Q: What is the target, and where is the site?

A: It is a PAAR domain-containing protein from Burkholderia, and the site consists mostly of loops.

Q: The target sequence is: MTRSLIVLGNTSTHGGAVQTATTGLMVNGIPVAGHGDILQCPMHGPVALQASGSGMQSNGKAPIRDGDTAACGATLIASRSRVTWAG

The starting antibody Fv is: VH: EVQLVQSGAEVKKPGESLKISCKGSGYTFTDYFLGWVRQMPGKGLEWMGVIYPKESKTRYSPSFQGQVTISADKSISTAYLQWSSLKASDTAMYYCARIHVRTSRDDSGYYLDVWGKGTTVTVSS VL: QSVLTQPPSASGTPGQRVTISCSGSSSNIRFNDVYWYQQLPGTAPKLFIYRDDERASGVPDRFSGSKSGTSASLAISGLRSEDEADYYCAAFDFSDGELVFGTGTKVTVL

Modelled complex:
């Protein structure tokens, strides 16, 4: 099952925004976040994103998908992306 | 009705301690973040920091880290802002506000949806 | 610390349209939701616009928000004397990791 990709600026269940997005992939001109990229959480500070997929990588990083988590337990929300990744 | 009731105005001297309060009612206090905002006389709004009472977790704006203590007593639905040693530059209005953190695609956000009426703090020699 | 820049004042006569700009950056306004707060004289701020362009409950439809790039705007059409207030934009800034307010705009009704 495919899920939308998480891009720079996407928010989470704790609020905040994805601060870094270093996969080299783009969705509508916006960089896609990968495993180890940073969510700036308003409650927990900068925390690492955790990719759920074990499939293909870009720049050595698995892309983050809608519903993946950050280290603080926040769940990422891909409210504006149409591009999906199978995992 | 969701309300935040703040403690009364304070007149203090430099070097004194102070703890002001913000009591929430009409909602589940531990389900929301609560923030503090300073407004110096004739100036704009400044973000001070946030508390999540459920976890007893706080995060401060860098400008206020070490300058104030934010805390809460969830048994009485009350948040606090506290100084150990007041300065004249602490003279301001202090607001508490409930923070909406709803996290679905249709209800996402991080904003101050309910405000207290403010507590005026005056620090003068 | 990041700052959202607003004009210090704006004015109009009753019935006119007034706009208030809010200038930010790629770490706040461009990628993150913008909120607008009204502060009537002597009162606490009140949420007026959330998520760039959605009105809070009870806010008249003559208030509207918009965003383009790193700038946001609040418009008041059909200006009324009760709209005389200070208006603040706000957004989360992911470089600083905190909420930031705009510098504030005093709206005067002439």
């Amino acid at each position: 099952m495919t899920r939308s990709l998480i891009v720079l600026g996407n928010t989470s269940t704790h609020g905040g925004a994805v601060q870094t997005a270093t996969t080299g992939l783009m969705v509508n001109g916006i960089p896609v976040a990968g495993h180890g990229d940073i969510l700036q959480c308003p409650m927990h500070g900068p925390v690492a994103l955790q990719a759920s997929g074990s499939g293909m990588q870009s720049n050595g990083k698995a892309p983050i998908r809608d519903g993946d988590t950050a280290a603080c337990g926040a769940t990422l929300i891909a409210s504006r992306s149409r591009v999906t990744w199978a995992g | 009705e969701v309300q935040l009731v703040q403690s009364g105005a304070e007149v203090k001297k430099p070097g004194e301690s102070l703890k002001i309060s913000c009591k929430g009612s009409g909602y589940t206090f531990t389900d929301y973040f609560l923030g503090w905002v300073r407004q110096m006389p004739g100036k704009g709004l400044e973000w001070m920091g946030v508390i999540y009472p459920k976890e007893s977790k706080t995060r401060y704006s860098p400008s206020f880290q070490g300058q104030v203590t934010i805390s809460a007593d969830k048994s009485i639905s009350t948040a606090y802002l506290q100084w150990s040693s007041l300065k004249a530059s602490d003279t301001a209005m202090y607001y508490c506000a409930r923070i909406h953190v709803r996290t679905s695609r249709d209800d996402s956000g991080y904003y101050l949806d309910v405000w207290g009426k403010g507590t005026t703090v005056t620090v003068s020699s | 610390q990041s700052v959202l820049t607003q004009p210090p004042s704006a004015s109009g006569t009753p019935g006119q349209r007034v706009t208030i700009s809010c200038s930010g950056s790629s770490s706040n306004i461009r990628f993150n939701d913008v909120y607008w707060y009204q502060q009537l004289p002597g009162t606490a701020p009140k949420l007026f616009i959330y998520r760039d362009d959605e009105r809070a409950s009870g806010v008249p439809d003559r208030f509207s928000g918009s965003k383009s790039g790193t700038s946001a705007s609040l418009a008041i059409s059909g200006l009324r004397s009760e709209d005389e207030a200070d208006y603040y934009c706000a957004a989360f800034d992911f470089s600083d990791g905190e909420l930031v307010f705009g510098t504030g705009t005093k709206v005067t009704v002439l």

How are changes judged?

A: Each is made on the current lead and compared with it. All structures and outcomes are computed, not measured. HC and LC mark the antibody's heavy and light chains, each numbered sequentially.

Q: Should I expect HC S108->P to alter binding?

A: Yes, for the better. In CDR-H3, serine only grazes target T11, whereas proline rests against target I77, as HC R105 now does too. Proline may also stiffen the loop. This becomes the current lead.

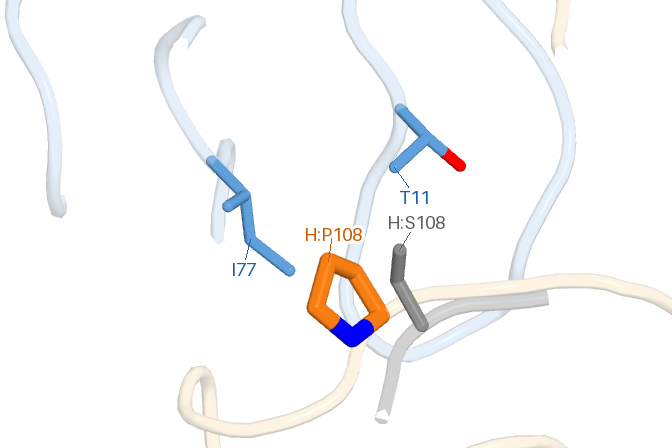
HC S108->P near target T11 and I77, with the old side chain gray, the new orange and target residues blue. Here and below, any dashes link polar atoms that lie close in one sampled model; the text counts only contacts that most of the models share.

Q: Does HC F33->H at least match the current lead?

A: It matches it in prediction, so the lead stays. This CDR-H1 ring loses target H14 but keeps M43, which may matter more.

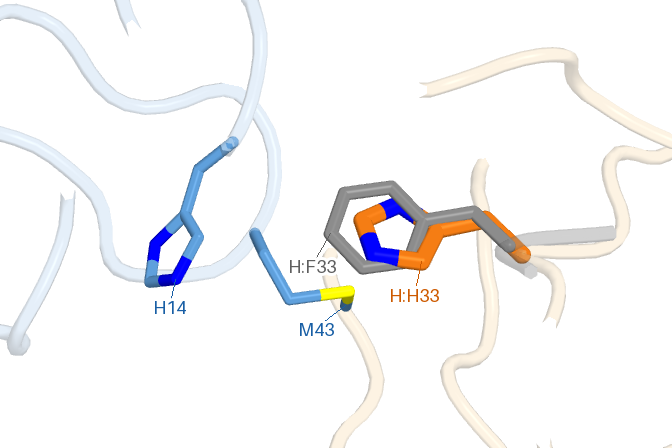
HC F33->H near target H14 and M43.

Q: Up, down or flat: predicted binding after LC N32->W?

A: Sharply down. In CDR-L1, asparagine skims target G9 and A17. Tryptophan reaches T11 and G16, but its bulk may displace LC F94, which loses target L8 and a backbone hydrogen bond to Q40.

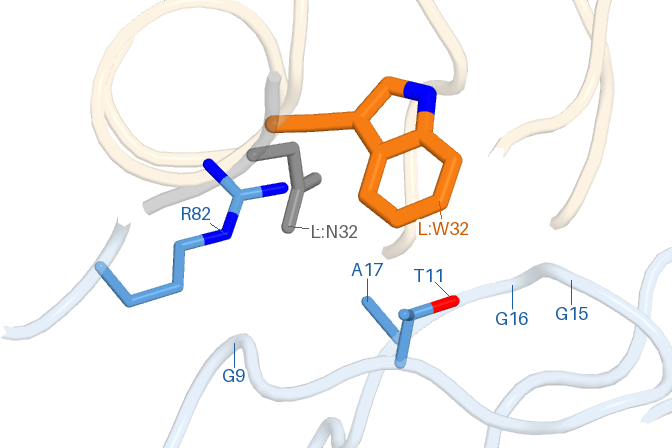
LC N32->W near target G9, T11, G16 and A17.

Q: Would HC F33->V + HC P108->Y + LC N32->H bind better or worse?

A: Neither, as modelled. Tyrosine adds target T11 and S79, and histidine hydrogen-bonds to the G9 and G16 backbone, but valine loses H14. Gains and losses may cancel.

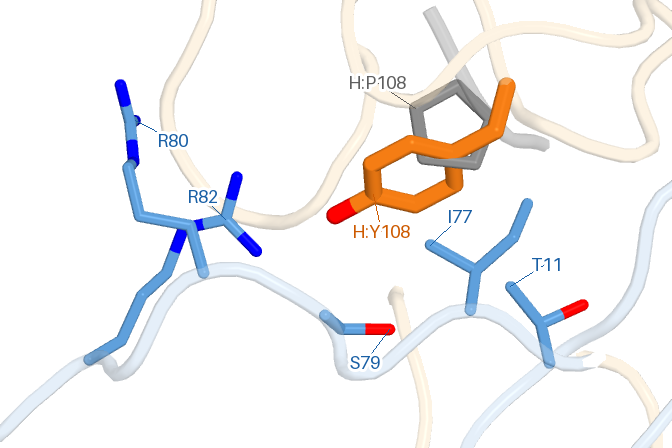
HC P108->Y near target T11, I77 and S79.

Q: True or false: HC V50->I + HC R105->Y + HC Y110->K + LC F31->I boosts predicted affinity.

A: False; it drops steeply. Tyrosine cannot keep arginine's salt bridge to target D66, lysine abandons G15 and P42, and LC I31 loses I30. Any could outweigh HC I50 gaining P42.

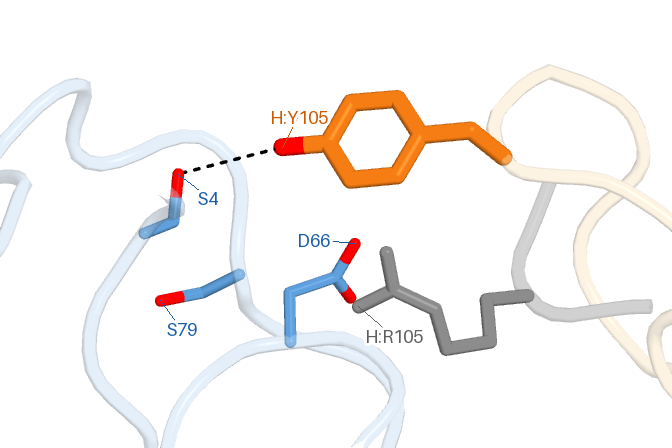
HC R105->Y near target D66 and S79, with the old binder overlaid on the new pose.

Q: Should I expect HC T58->A + HC V101->I + HC R105->S + LC F94->R to leave binding intact?

A: No, expect a large loss. Serine gives up the target D66 salt bridge, a plausible cause. Isoleucine also loosens contact with H14, and LC R94 loses G9 while keeping its backbone bonds.

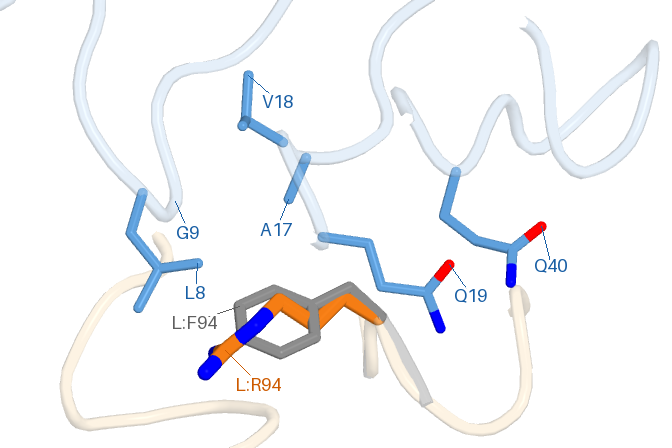
LC F94->R near target L8, G9, Q19 and Q40.

Q: Is LC F92->M at least as good as the current lead?

A: No, its prediction falls far short. This CDR-L3 phenylalanine covers target G16, A17, Q40 and P42; methionine keeps only P42. A broad, flat ring apparently suits this surface better than a flexible chain.

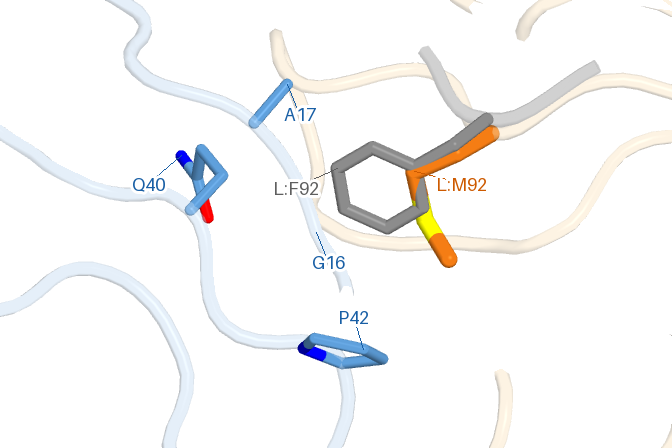
LC F92->M near target G16, A17, Q40 and P42.

Q: Which way does predicted binding go with HC R59->F + HC V101->M + LC F92->L + LC G97->A?

A: Far down. No reliable complex emerges, so the new contacts are unknown. Losing the LC F92 ring is one suspect, given the previous design.

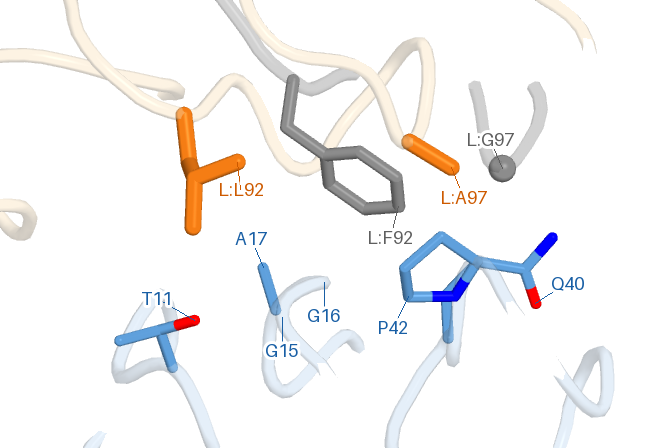
LC F92->L + LC G97->A near target G16, A17, Q40 and P42.

Q: Is HC Y52->D + HC T103->S + LC S95->Y predicted to bind better or worse?

A: About the same. Aspartate still touches target M43, serine drops a marginal T13 contact, and tyrosine settles against Q19. That gain may offset HC E55 losing its hydrogen bond to target H44.

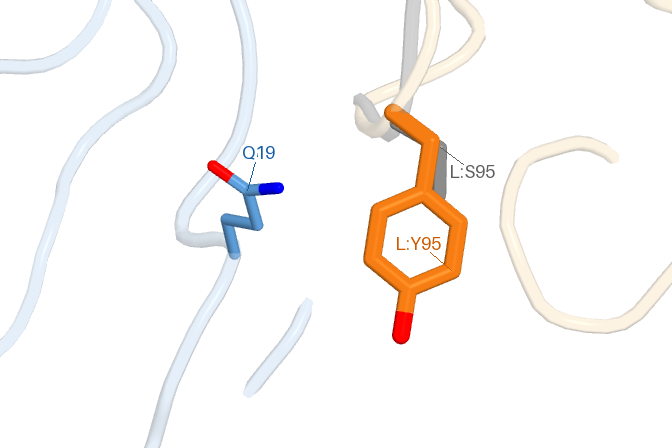
LC S95->Y near target Q19.

Q: True or false: HC F33->Y + HC R59->K + HC Y110->F + LC G97->P raises modelled affinity.

A: False; it falls heavily. Tyrosine bonds to the target H14 backbone and phenylalanine keeps G15 and P42, but lysine trades M43 for P42. Proline moves against Q40, perhaps crowding LC F92, which loses target Q40 and P42.

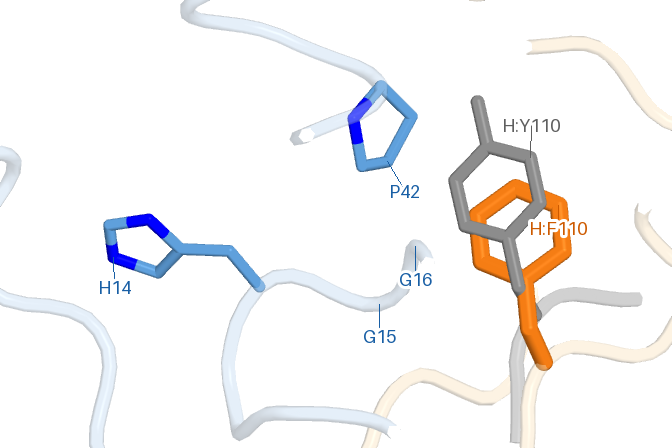
HC Y110->F near target G15 and P42.

Q: Should I expect HC P108->M to affect binding?

A: Yes, for the worse. Methionine still meets target I77, though HC R105 no longer does. Level designs lose that contact too, so it explains little; proline's ring may simply fit better.

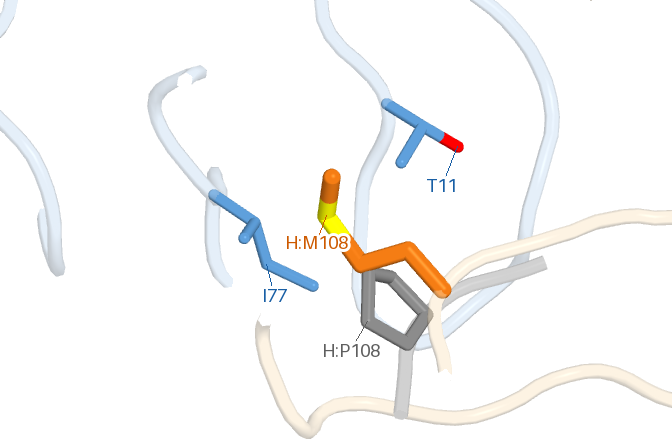
HC P108->M near target T11 and I77.

Q: Does HC Y52->S + HC R105->K + LC F31->A + LC G97->P keep up with the current lead?

A: No, it is predicted to trail badly, although lysine preserves the target D66 salt bridge and serine still touches M43. Alanine surrenders hydrophobic L8 and I30, and proline again presses on Q40, where LC F94 loses a backbone bond. Either could contribute.

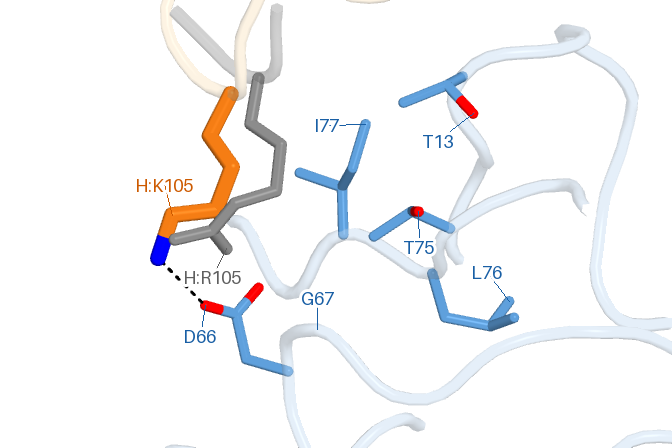
HC R105->K near target D66 and I77.

Q: Up, down or flat: computed binding after HC E55->Q + HC R59->Y + LC F31->M?

A: Steeply down. The original residues engage target H44, M43, L8 and I30, but without a dependable new pose, contacts cannot identify the cause.

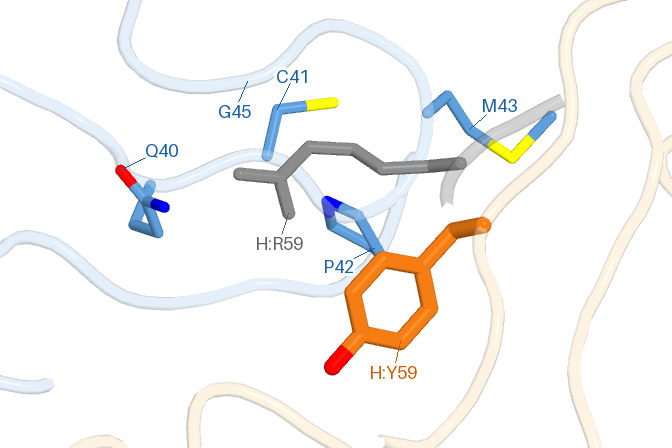
HC R59->Y near target P42 and M43.

Q: Would HC T103->A + HC R105->Y + LC F92->H bind better or worse?

A: Much worse in prediction, and its placement is uncertain. It removes both the charge facing target D66 and the phenylalanine over G16 and A17; either may matter.

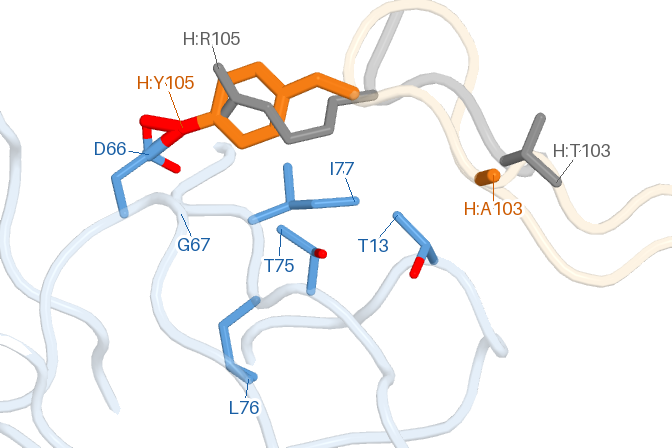
HC T103->A + HC R105->Y near target T13, D66 and I77.

Q: True or false: HC R105->S + HC Y110->F + LC F92->Y + LC F94->R improves predicted affinity.

A: False; it declines sharply. Both new rings keep their contacts, and tyrosine adds a bond to the target Q40 backbone. The likelier costs are the lost D66 salt bridge and LC R94 giving up L8, G9 and its own Q40 bond.

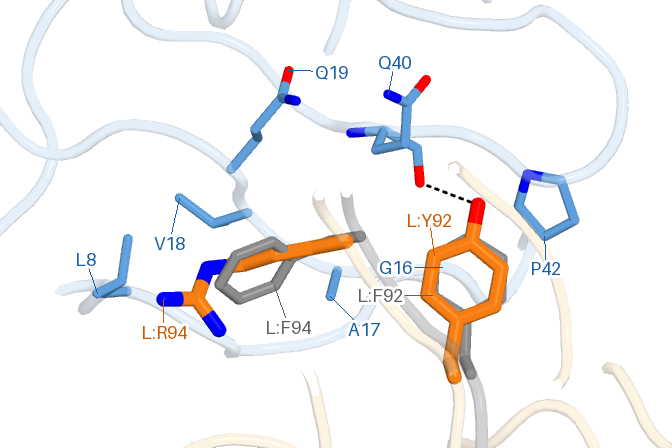
LC F92->Y + LC F94->R near target L8, Q19, Q40 and P42.

Q: Should I expect HC F33->H + LC N32->Q + LC S95->N to shift binding?

A: Yes, upward. Glutamine lies against target A17, and asparagine turns a glancing Q19 contact into a hydrogen bond, a natural pairing of amides. Histidine alone is neutral, which points toward the LC changes without separating them. This becomes the current lead.

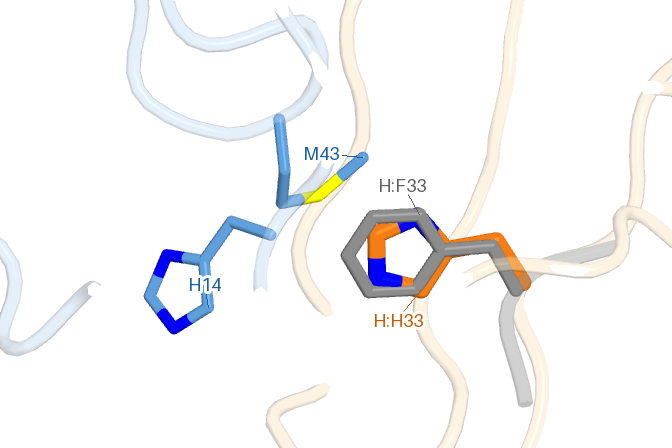
HC F33->H near target H14 and M43.

Q: Does LC F31->Y + LC Q32->V + LC D52->Q + LC L99->I hold its own against the current lead?

A: Yes, and it is predicted to surpass it. Tyrosine retains target L8 and I30, valine only brushes G9 and A17, and the other two make no lasting contact. HC R59 gains a bond to the target C41 backbone, but the contacts single out no change. This becomes the current lead.

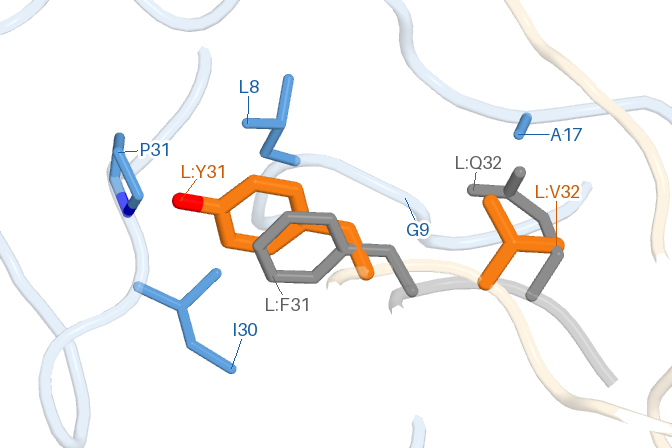
LC F31->Y + LC Q32->V near target L8, A17 and I30.

Q: Up, down or flat: predicted binding after LC F94->T?

A: Flat, so the lead stays. Threonine loses target L8 but keeps A17 and the backbone bonds to Q19 and Q40, suggesting the main chain matters more here than the ring.

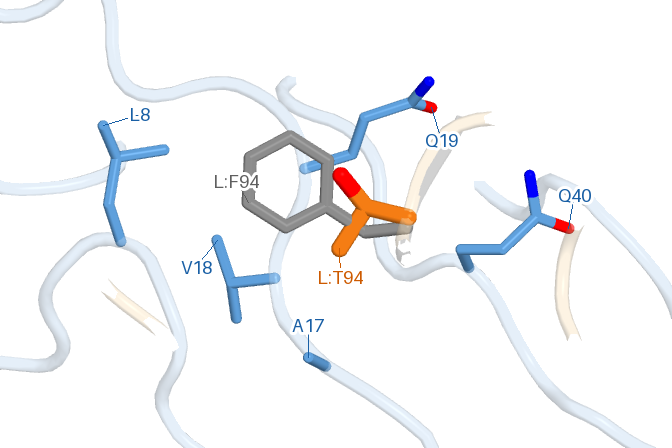
LC F94->T near target L8, Q19 and Q40.

Q: Which design is best overall?

A: The one carrying HC F33->H + HC S108->P + LC F31->Y + LC N32->V + LC D52->Q + LC S95->N + LC L99->I. It has a confident modelled interface and is predicted to bind far better than the start.

Its sequence is: VH: EVQLVQSGAEVKKPGESLKISCKGSGYTFTDYHLGWVRQMPGKGLEWMGVIYPKESKTRYSPSFQGQVTISADKSISTAYLQWSSLKASDTAMYYCARIHVRTSRDDPGYYLDVWGKGTTVTVSS VL: QSVLTQPPSASGTPGQRVTISCSGSSSNIRYVDVYWYQQLPGTAPKLFIYRQDERASGVPDRFSGSKSGTSASLAISGLRSEDEADYYCAAFDFNDGEIVFGTGTKVTVL

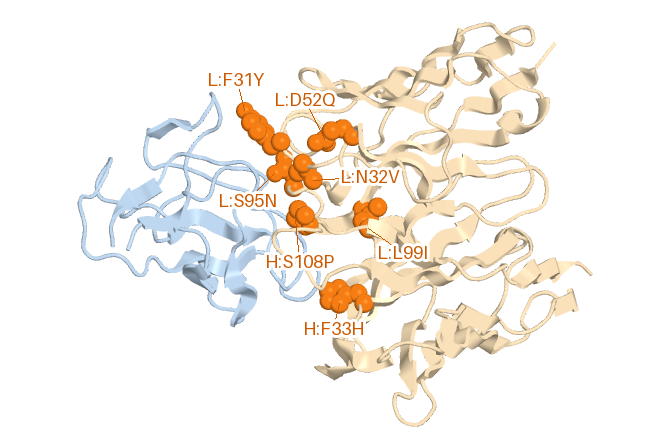
The final complex, with the target pale blue, the binder pale orange and changed side chains as orange spheres.

Q: What does this target want from a binder?

A: The predictions favor phenylalanine at LC 92, spanning target G16, A17, Q40 and P42, and proline at HC 108, near I77, both supported by single changes. They also favor preserving the LC 94 backbone bonds to target Q19 and Q40.

Combined changes suggest, less firmly, arginine at HC 105 for target D66 and at HC 59 beside M43, aromatic rings at LC 31 for L8 and I30 and at HC 110 for G15 and P42, and asparagine at LC 95 for Q19. HC 33 and HC 52, around target M43, appear tolerant.

The predictions argue against tryptophan at LC 32, methionine at LC 92 or HC 108, and possibly proline at LC 97 or arginine at LC 94.